# Substitutions in a minibinder against an MmcQ/YjbR family protein

The target is an MmcQ/YjbR family DNA-binding protein from Pelagibacterium, possibly a single domain of it.

Target sequence: MDFDDVFAVASKFPGVVRSTSYGTPSIKLGTKFLLREREPGILALQRPSIDERDMLIEADPGLFFITDHYRDYPYVLVRMDRLTPEHFRALFETIWREKATKSQISAYDR

Starting binder, 67 residues: GFDLNTPEGQAAFVEYIYKNWPEAKKMLVKMLKTKKGKKLLAKIASENPEVPEYLDEAKKELKKQQQ

Folding the sequences together gives this model.
């Protein structure tokens, strides 16, 4: 995927906006961070926990990784050229539901 | 000032750090010297993926100042 592909999937979720964070493309739910393209082809994606992030890396270390800076924080780095729209949607939905309002969730589930 | 208890204030704070690095490192070093500052920076770092790297630089600087 490229970032336009990422936004095409994410934009179907209520309240999602495209932004620029620190000179790179990002996606937020209102003002809440969800993801950004940290460097070309590498997505930094919020996760629900460090344990869930670590399980992703164990399951597919060629797709998911971190730097040492992220060891104690709930982020994962994702190789966008190995990421499918279907897989991204599942990852994105999980974190979007955690941060969305009840009204936004109801709108989506209809 | 920044209202670091809100997502909006945190976003403004992170943007300040990005735009004013390395000068903003002095502010992070000062915050790391207090229990309240450490707790607040850990929260911001858990919600803003750019912050962990800046925070590690500030921790290295603090160690240097402490000999």
């Amino acid at each position: 995927m490229d970032f336009d592909d990422v936004f095409a999937v994410a934009s179907k979720f209520p309240g999602v906006v495209r932004s620029t964070s620190y000179g790179t493309p990002s996606i937020k739910l209102g003002t809440k961070f969800l993801l950004r393209e940290r460097e070309p082809g590498i997505l930094a994606l919020q996760r629900p926990s460090i344990d869930e992030r670590d399980m992703l890396i164990e399951a597919d270390p060629g797709l998911f990784f971190i730097t040492d800076h992220y060891r104690d924080y709930p982020y994962v780095l994702v190789r966008m050229d190995r990421l499918t729209p279907e897989h991204f949607r599942a990852l994105f939905e999980t974190i979007w539901r955690e941060k969305a309002t009840k009204s936004q969730i109801s709108a989506y589930d209809r | 000032g920044f209202d670091l208890n809100t997502p909006e204030g945190q976003a403004a704070f992170v943007e300040y750090i990005y735009k004013n690095w390395p000068e903003a490192k002095k502010m992070l070093v000062k915050m790391l010297k207090t229990k309240k500052g450490k707790k607040l920076l850990a929260k911001i770092a858990s919600e803003n993926p750019e912050v962990p790297e800046y925070l590690d630089e500030a921790k290295k600087e603090l160690k240097k100042q402490q000999q």

The target's site is rich in aromatic residues: Y22 and Y73 in loops, F33 and Y75 on strands, and H69 and Y70 in a helix. Its strands also carry the positively charged K28, R36 and R38.

All structures and changes in binding here are computed, not measured. Each step alters the baseline, the best binder so far, and its substitutions carry forward only where stated.

## 1. What do V14L and E15L do together?

In binder helix 1, V14 rests against target Y22, while E15 only grazes it. The pair ranks lower than the starting design. The variant cannot be placed reliably on the target, so no contacts explain the loss.

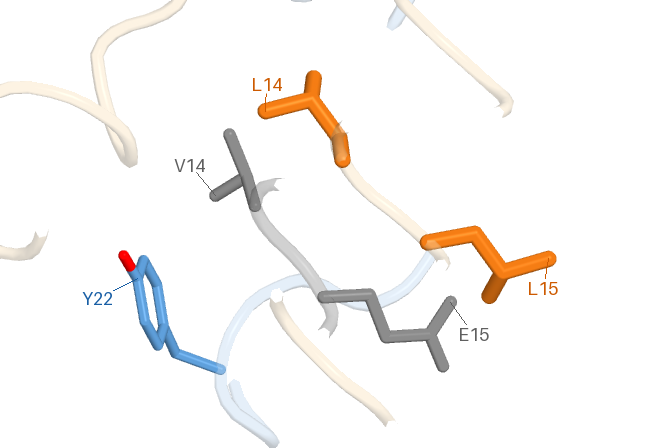
V14L and E15L near target Y22, with old side chains gray, new ones orange and target residues blue. Throughout, dashed lines are the polar contacts of just the one model drawn; the discussion ignores those that don't recur across predictions.

## 2. How do A42H and E50Y fare?

Binder A42, in helix 3, brushes target Y73. Binder E50, in helix 4, lies against target Y22 and forms a salt bridge with R36.

The predicted effect is positive, and both substitutions enter the baseline. H42 meets target D72 and Y73, while Y50 nestles among target Y22, S26, F33 and R36 and hydrogen-bonds to T24. A ring plausibly suits this aromatic patch, though this step cannot divide the credit.

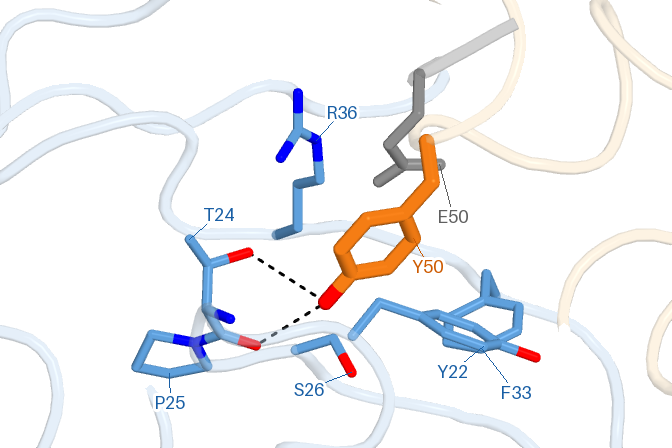
E50Y among target Y22, T24, S26, F33 and R36.

## 3. What happens with Y50E alone?

This returns glutamate to the place where binder Y50 touches target Y22, T24, S26, F33 and R36. The variant scores below the baseline. E50 still reaches Y22, F33 and R36 but loses S26 and the bonds to T24. Since binder H42 stays, the tyrosine itself matters, probably by filling the patch more fully.

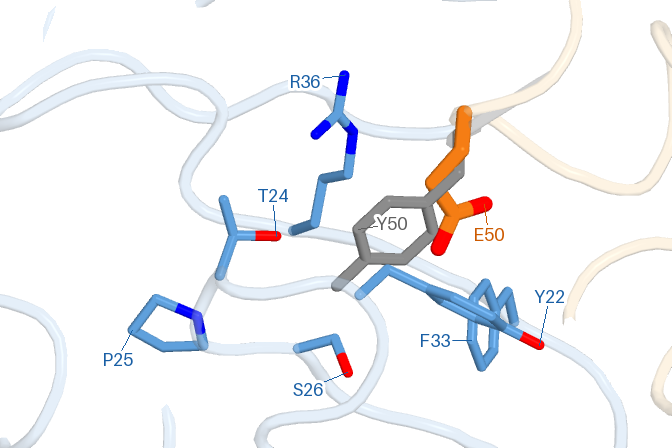
Y50E with target Y22, T24, S26, F33 and R36.

## 4. What follows from A11D and K59L?

Binder A11, in helix 1, scarcely reaches target Y22, and binder K59, in helix 4, hydrogen-bonds to target Y73. The pair is predicted to be harmless but no improvement. D11 bonds to Y22, L59 has no lasting contact, and binder D56 loses its bond to target H69. These changes may cancel, or each may matter little.

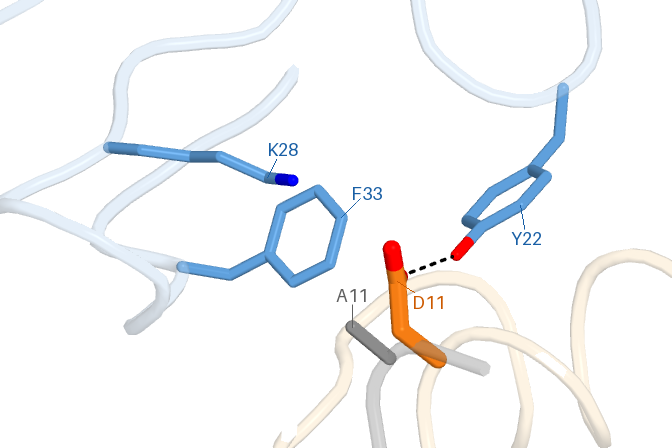
A11D near target Y22, K28 and F33.

## 5. Where do A45V and P52N rank?

Binder A45, in helix 3, touches target Y73 and bonds through its backbone to Y75. Binder P52, in helix 4, sits against target Y70, Y73 and Y75.

The variant ranks far lower, with no dependable bound arrangement. Branched valine may crowd the interface, or polar asparagine may suit the rings poorly.

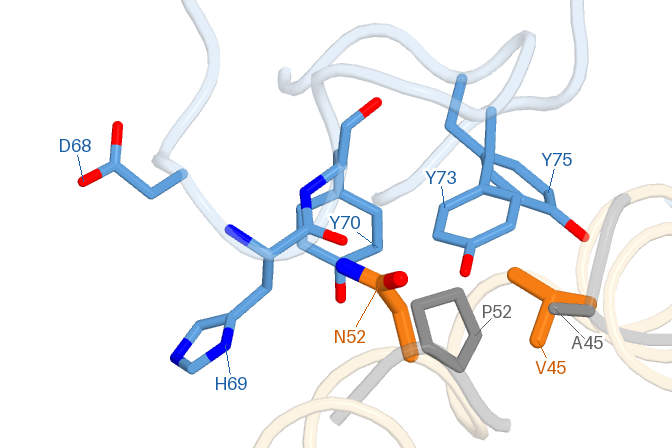
P52N and A45V, overlaid on the baseline's pose, with target H69, Y70, Y73 and Y75.

## 6. What does Y50W change?

Binder Y50 lies among target Y22, S26, F33 and R36 and bonds to T24. Tryptophan scores about level with it, so tyrosine stays. W50 keeps Y22, F33 and R36 while losing S26 and the T24 bonds. Glutamate loses those too and fares worse, which suggests that aromatic bulk matters more than the hydrogen bonds.

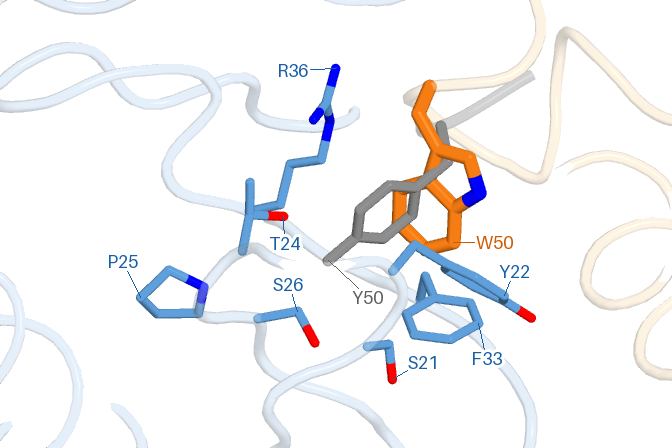
Y50W among target Y22, T24, S26, F33 and R36.

## 7. How do H42D and Y50E compare with the baseline?

Binder H42 leans on target D72 and Y73, and binder Y50 occupies the patch around target Y22 and F33. The predicted effect is negative. D42 hydrogen-bonds to Y73, while E50 forms a salt bridge with target R36 but leaves F33. Losing the ring could suffice to explain this, so the role of D42 is unresolved.

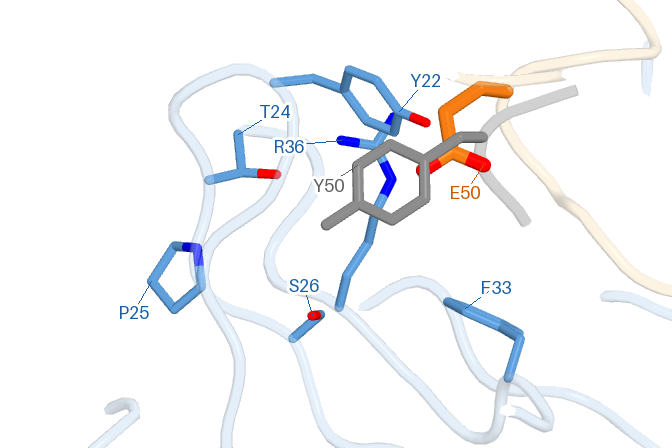
Y50E beside target Y22, T24, S26, F33 and R36.

## 8. What is the effect of S46F?

Binder S46, in helix 3, touches target P74, and its backbone bonds to target Q46 and Y75. The substitution is predicted to be harmful. F46 keeps these contacts and adds target Y73, but binder E53 trades its hydrogen bond to target Y70 for simple contact. The bulk may shift the binder, though the contacts offer no firm explanation.

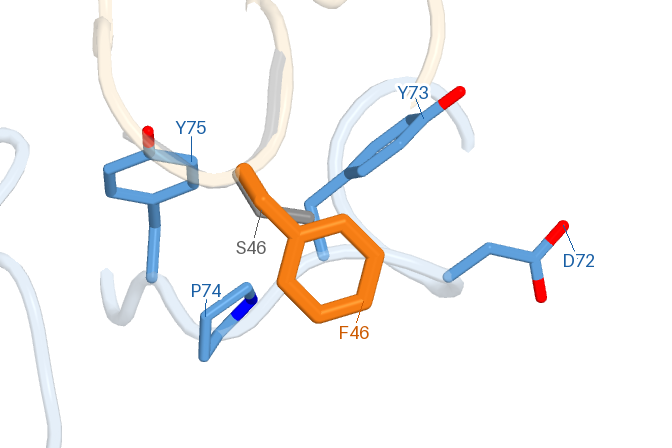
S46F with target D72, Y73, P74 and Y75.

## 9. How does P52W fare?

Binder P52 is tucked against target Y70, Y73 and Y75. Tryptophan scores far below it, and the model finds no convincing placement. The large side chain probably does not fit where the compact proline does.

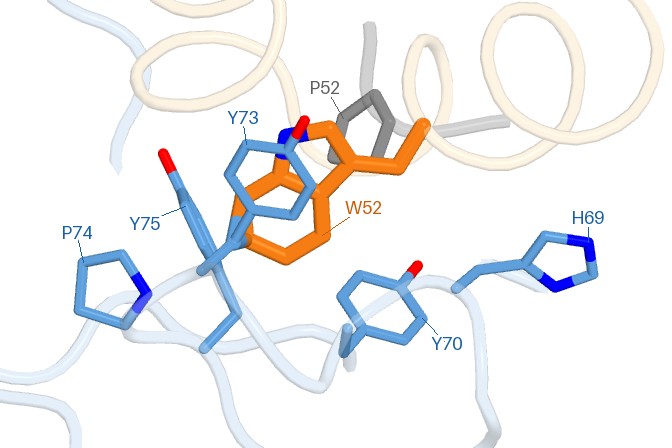
P52W near target H69, Y70, Y73 and Y75.

## 10. What do A11S and V14S do together?

In binder helix 1, A11 grazes target Y22 and V14 rests on it. The pair ranks higher and joins the baseline.

Both serines make only glancing contact, but binder E15 gains a backbone hydrogen bond to Y22, and binder Y18 bonds to the target backbone at Y22 and G23. A smaller residue at position 14 may let the helix settle differently, although neither substitution is tested alone.

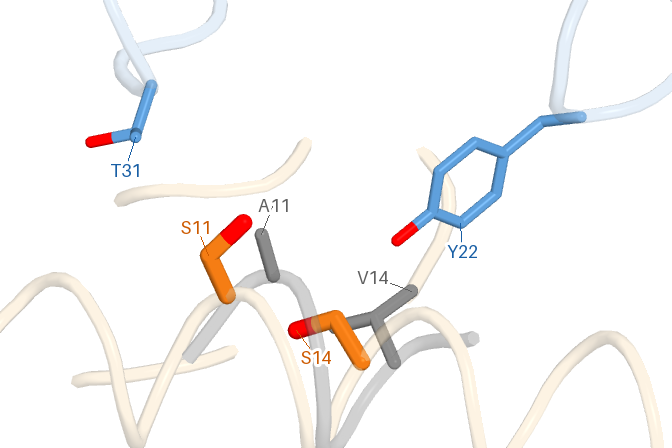
A11S and V14S near target Y22 and T31.

## 11. What comes of P49E and E53L?

Binder P49, in the loop before helix 4, contacts target F33, R36 and Y75. Binder E53, in that helix, forms salt bridges with target R36 and R38, bonds to Y70 and touches H69.

The predicted effect is roughly neutral, and the baseline stands. E49 pairs with R36 and bonds to Y70 and Y75, while L53 keeps only H69. The new glutamate may take over the work of the one removed.

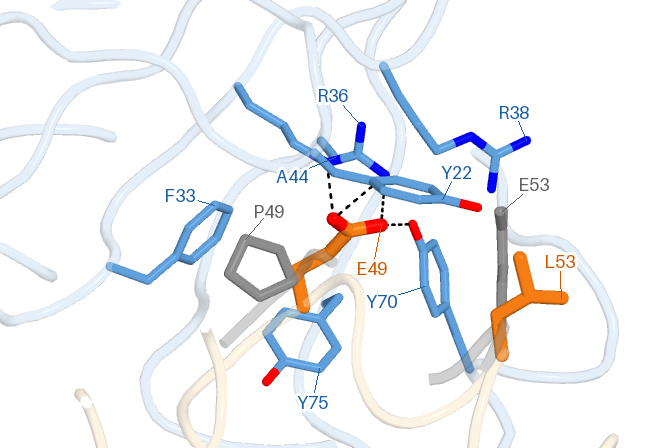
P49E and E53L with target F33, R36, R38, Y70 and Y75.

## 12. Where does Y18M rank?

Binder Y18, in helix 1, lies on target Y22 and bonds to the backbone of Y22 and G23. Methionine scores above the baseline and is kept.

M18 gives up those bonds but touches both Y22 and target F33. Binder E15 gains a salt bridge with target K28, and binder K19 now meets Y22. A flexible, nonpolar chain may fit these rings better and help position its neighbours.

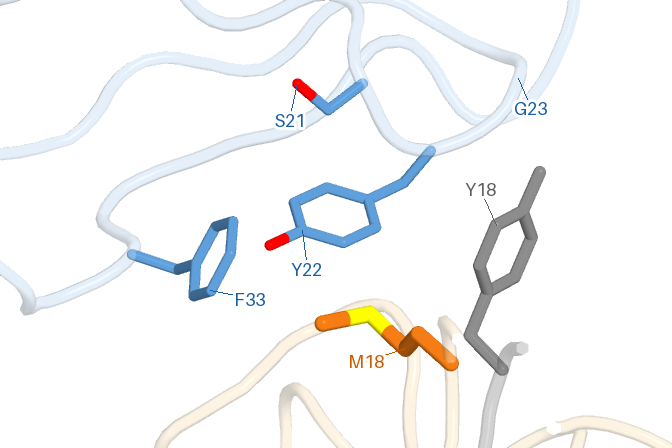
Y18M beside target S21, Y22, G23 and F33.

## 13. What does E47D change?

Binder E47, in helix 3, bonds through its backbone to target Y75. The variant ranks about the same and is not adopted. D47 only skims the target, while binder P49 gains a backbone bond to target Y70. Side-chain length seems to matter little between these acids.

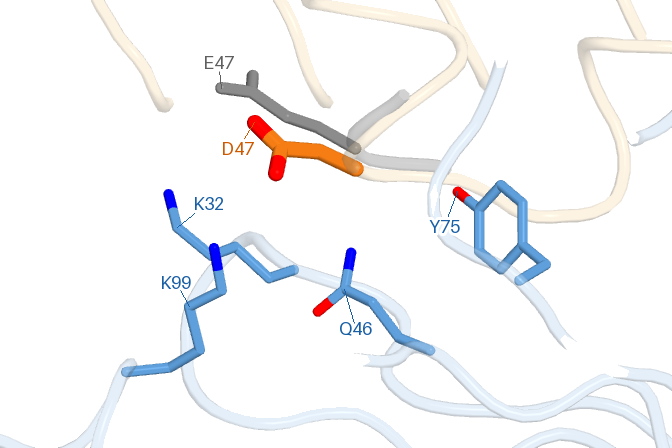
E47D near target K32, Q46, Y75 and K99.

## 14. What follows from M18L and Y50E?

Binder M18 and Y50 both touch target Y22 and F33, and Y50 also reaches target T24, S26 and R36. The predicted effect is strongly negative.

L18 makes no stable contact, and E50 holds only R36, with a salt bridge. Withdrawing both residues from the shared rings probably explains the large drop, but the leucine's share is not isolated.

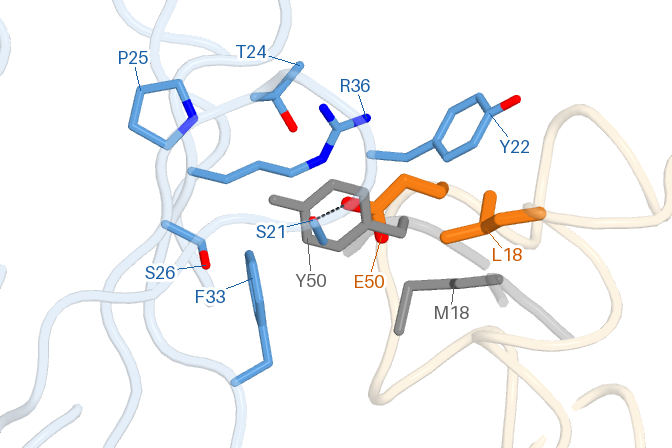
Y50E and M18L with target Y22, T24, S26, F33 and R36.

## 15. How do E15K and S46K fare?

Binder E15 bonds to target Y22 and pairs with target K28. Binder S46 touches target P74 and makes backbone bonds to Q46 and Y75.

Together the substitutions are predicted to be very harmful. K15 puts positive charge beside K28, whereas K46 preserves the serine's contacts. Binder H42, E47 and E53 also lose hydrogen bonds. Repulsion at position 15 is a likely cause, though bulk at 46 may contribute.

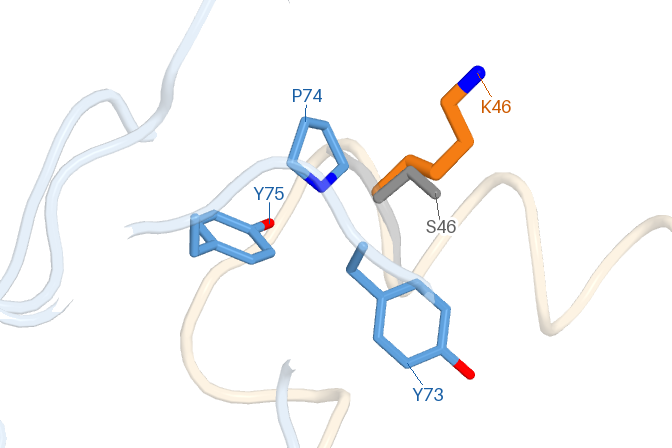
S46K beside target Y73, P74 and Y75.

## 16. What is the effect of P49K?

Binder P49 sits against target F33, L35, R36 and Y75, with a backbone bond to R36. Lysine ranks far lower and yields no trustworthy pose. Because glutamate is tolerated here alongside E53L, positive charge near the target's arginines is a likelier cause than the loss of proline alone.

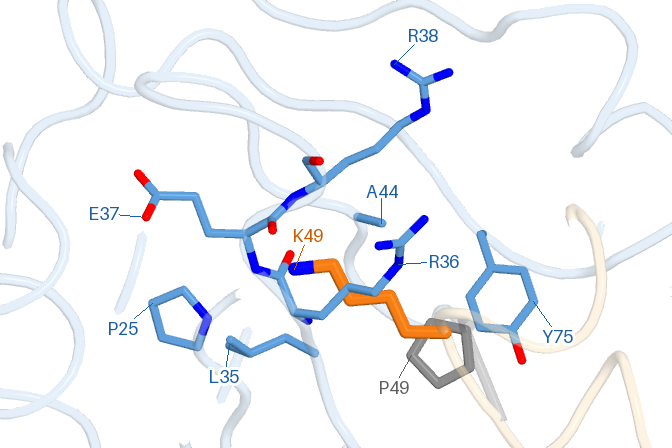
P49K, overlaid on the baseline's pose, with target L35, R36, R38 and Y75.

## 17. What happens with P52Y?

Binder P52 rests against target Y70, Y73 and Y75. The variant scores far below the baseline, and its position on the target is uncertain. Taken with tryptophan, and less directly with asparagine in step 5, this suggests a need for proline's compact shape or constrained backbone.

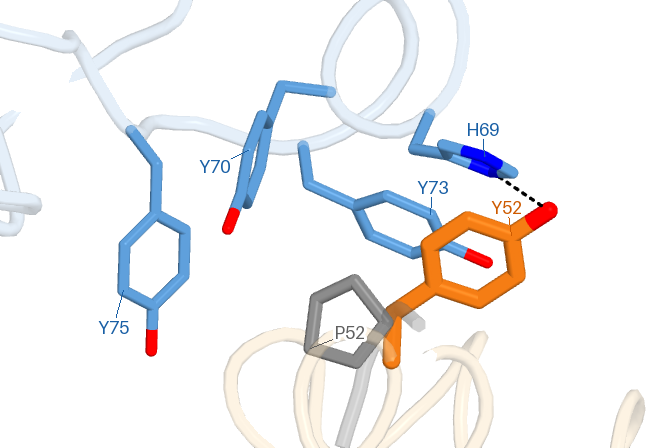
P52Y near target H69, Y70, Y73 and Y75.

## The best design and what the target wants

The best design comes from step 12 and carries A11S, V14S, Y18M, A42H and E50Y. It ranks far higher than the start, and its interface is predicted with confidence.

Final sequence: GFDLNTPEGQSAFSEYIMKNWPEAKKMLVKMLKTKKGKKLLHKIASENPYVPEYLDEAKKELKKQQQ

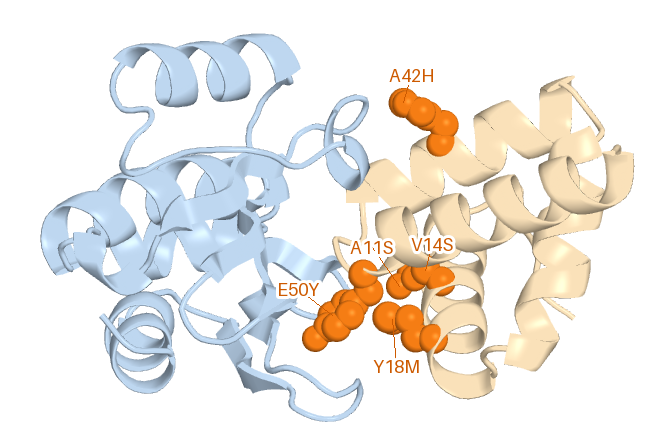
The final complex, with the target pale blue, the binder pale orange and side chains that differ from the start as orange spheres.

The predictions favor covering target Y22 and F33 with an aromatic residue at binder position 50 and methionine at 18. Serines at binder positions 11 and 14 are favored as a pair. Binder H42 reaches target D72 and Y73, though its own contribution is not isolated.

Binder residues 45 to 48 hold target Y75 through backbone hydrogen bonds, while binder P52 fits against the target's tyrosine cluster. Here the predictions favor keeping the binder's compact A45, S46, P49 and P52. They also favor acids facing the target's basic residues: binder E15 opposite K28, and binder E53 (or perhaps E49) near R36 and R38.

In the binder, the predictions argue against replacing P52, putting bulk at 46, trading the ring at 50 for glutamate, and placing lysine at 49 or, probably, at 15.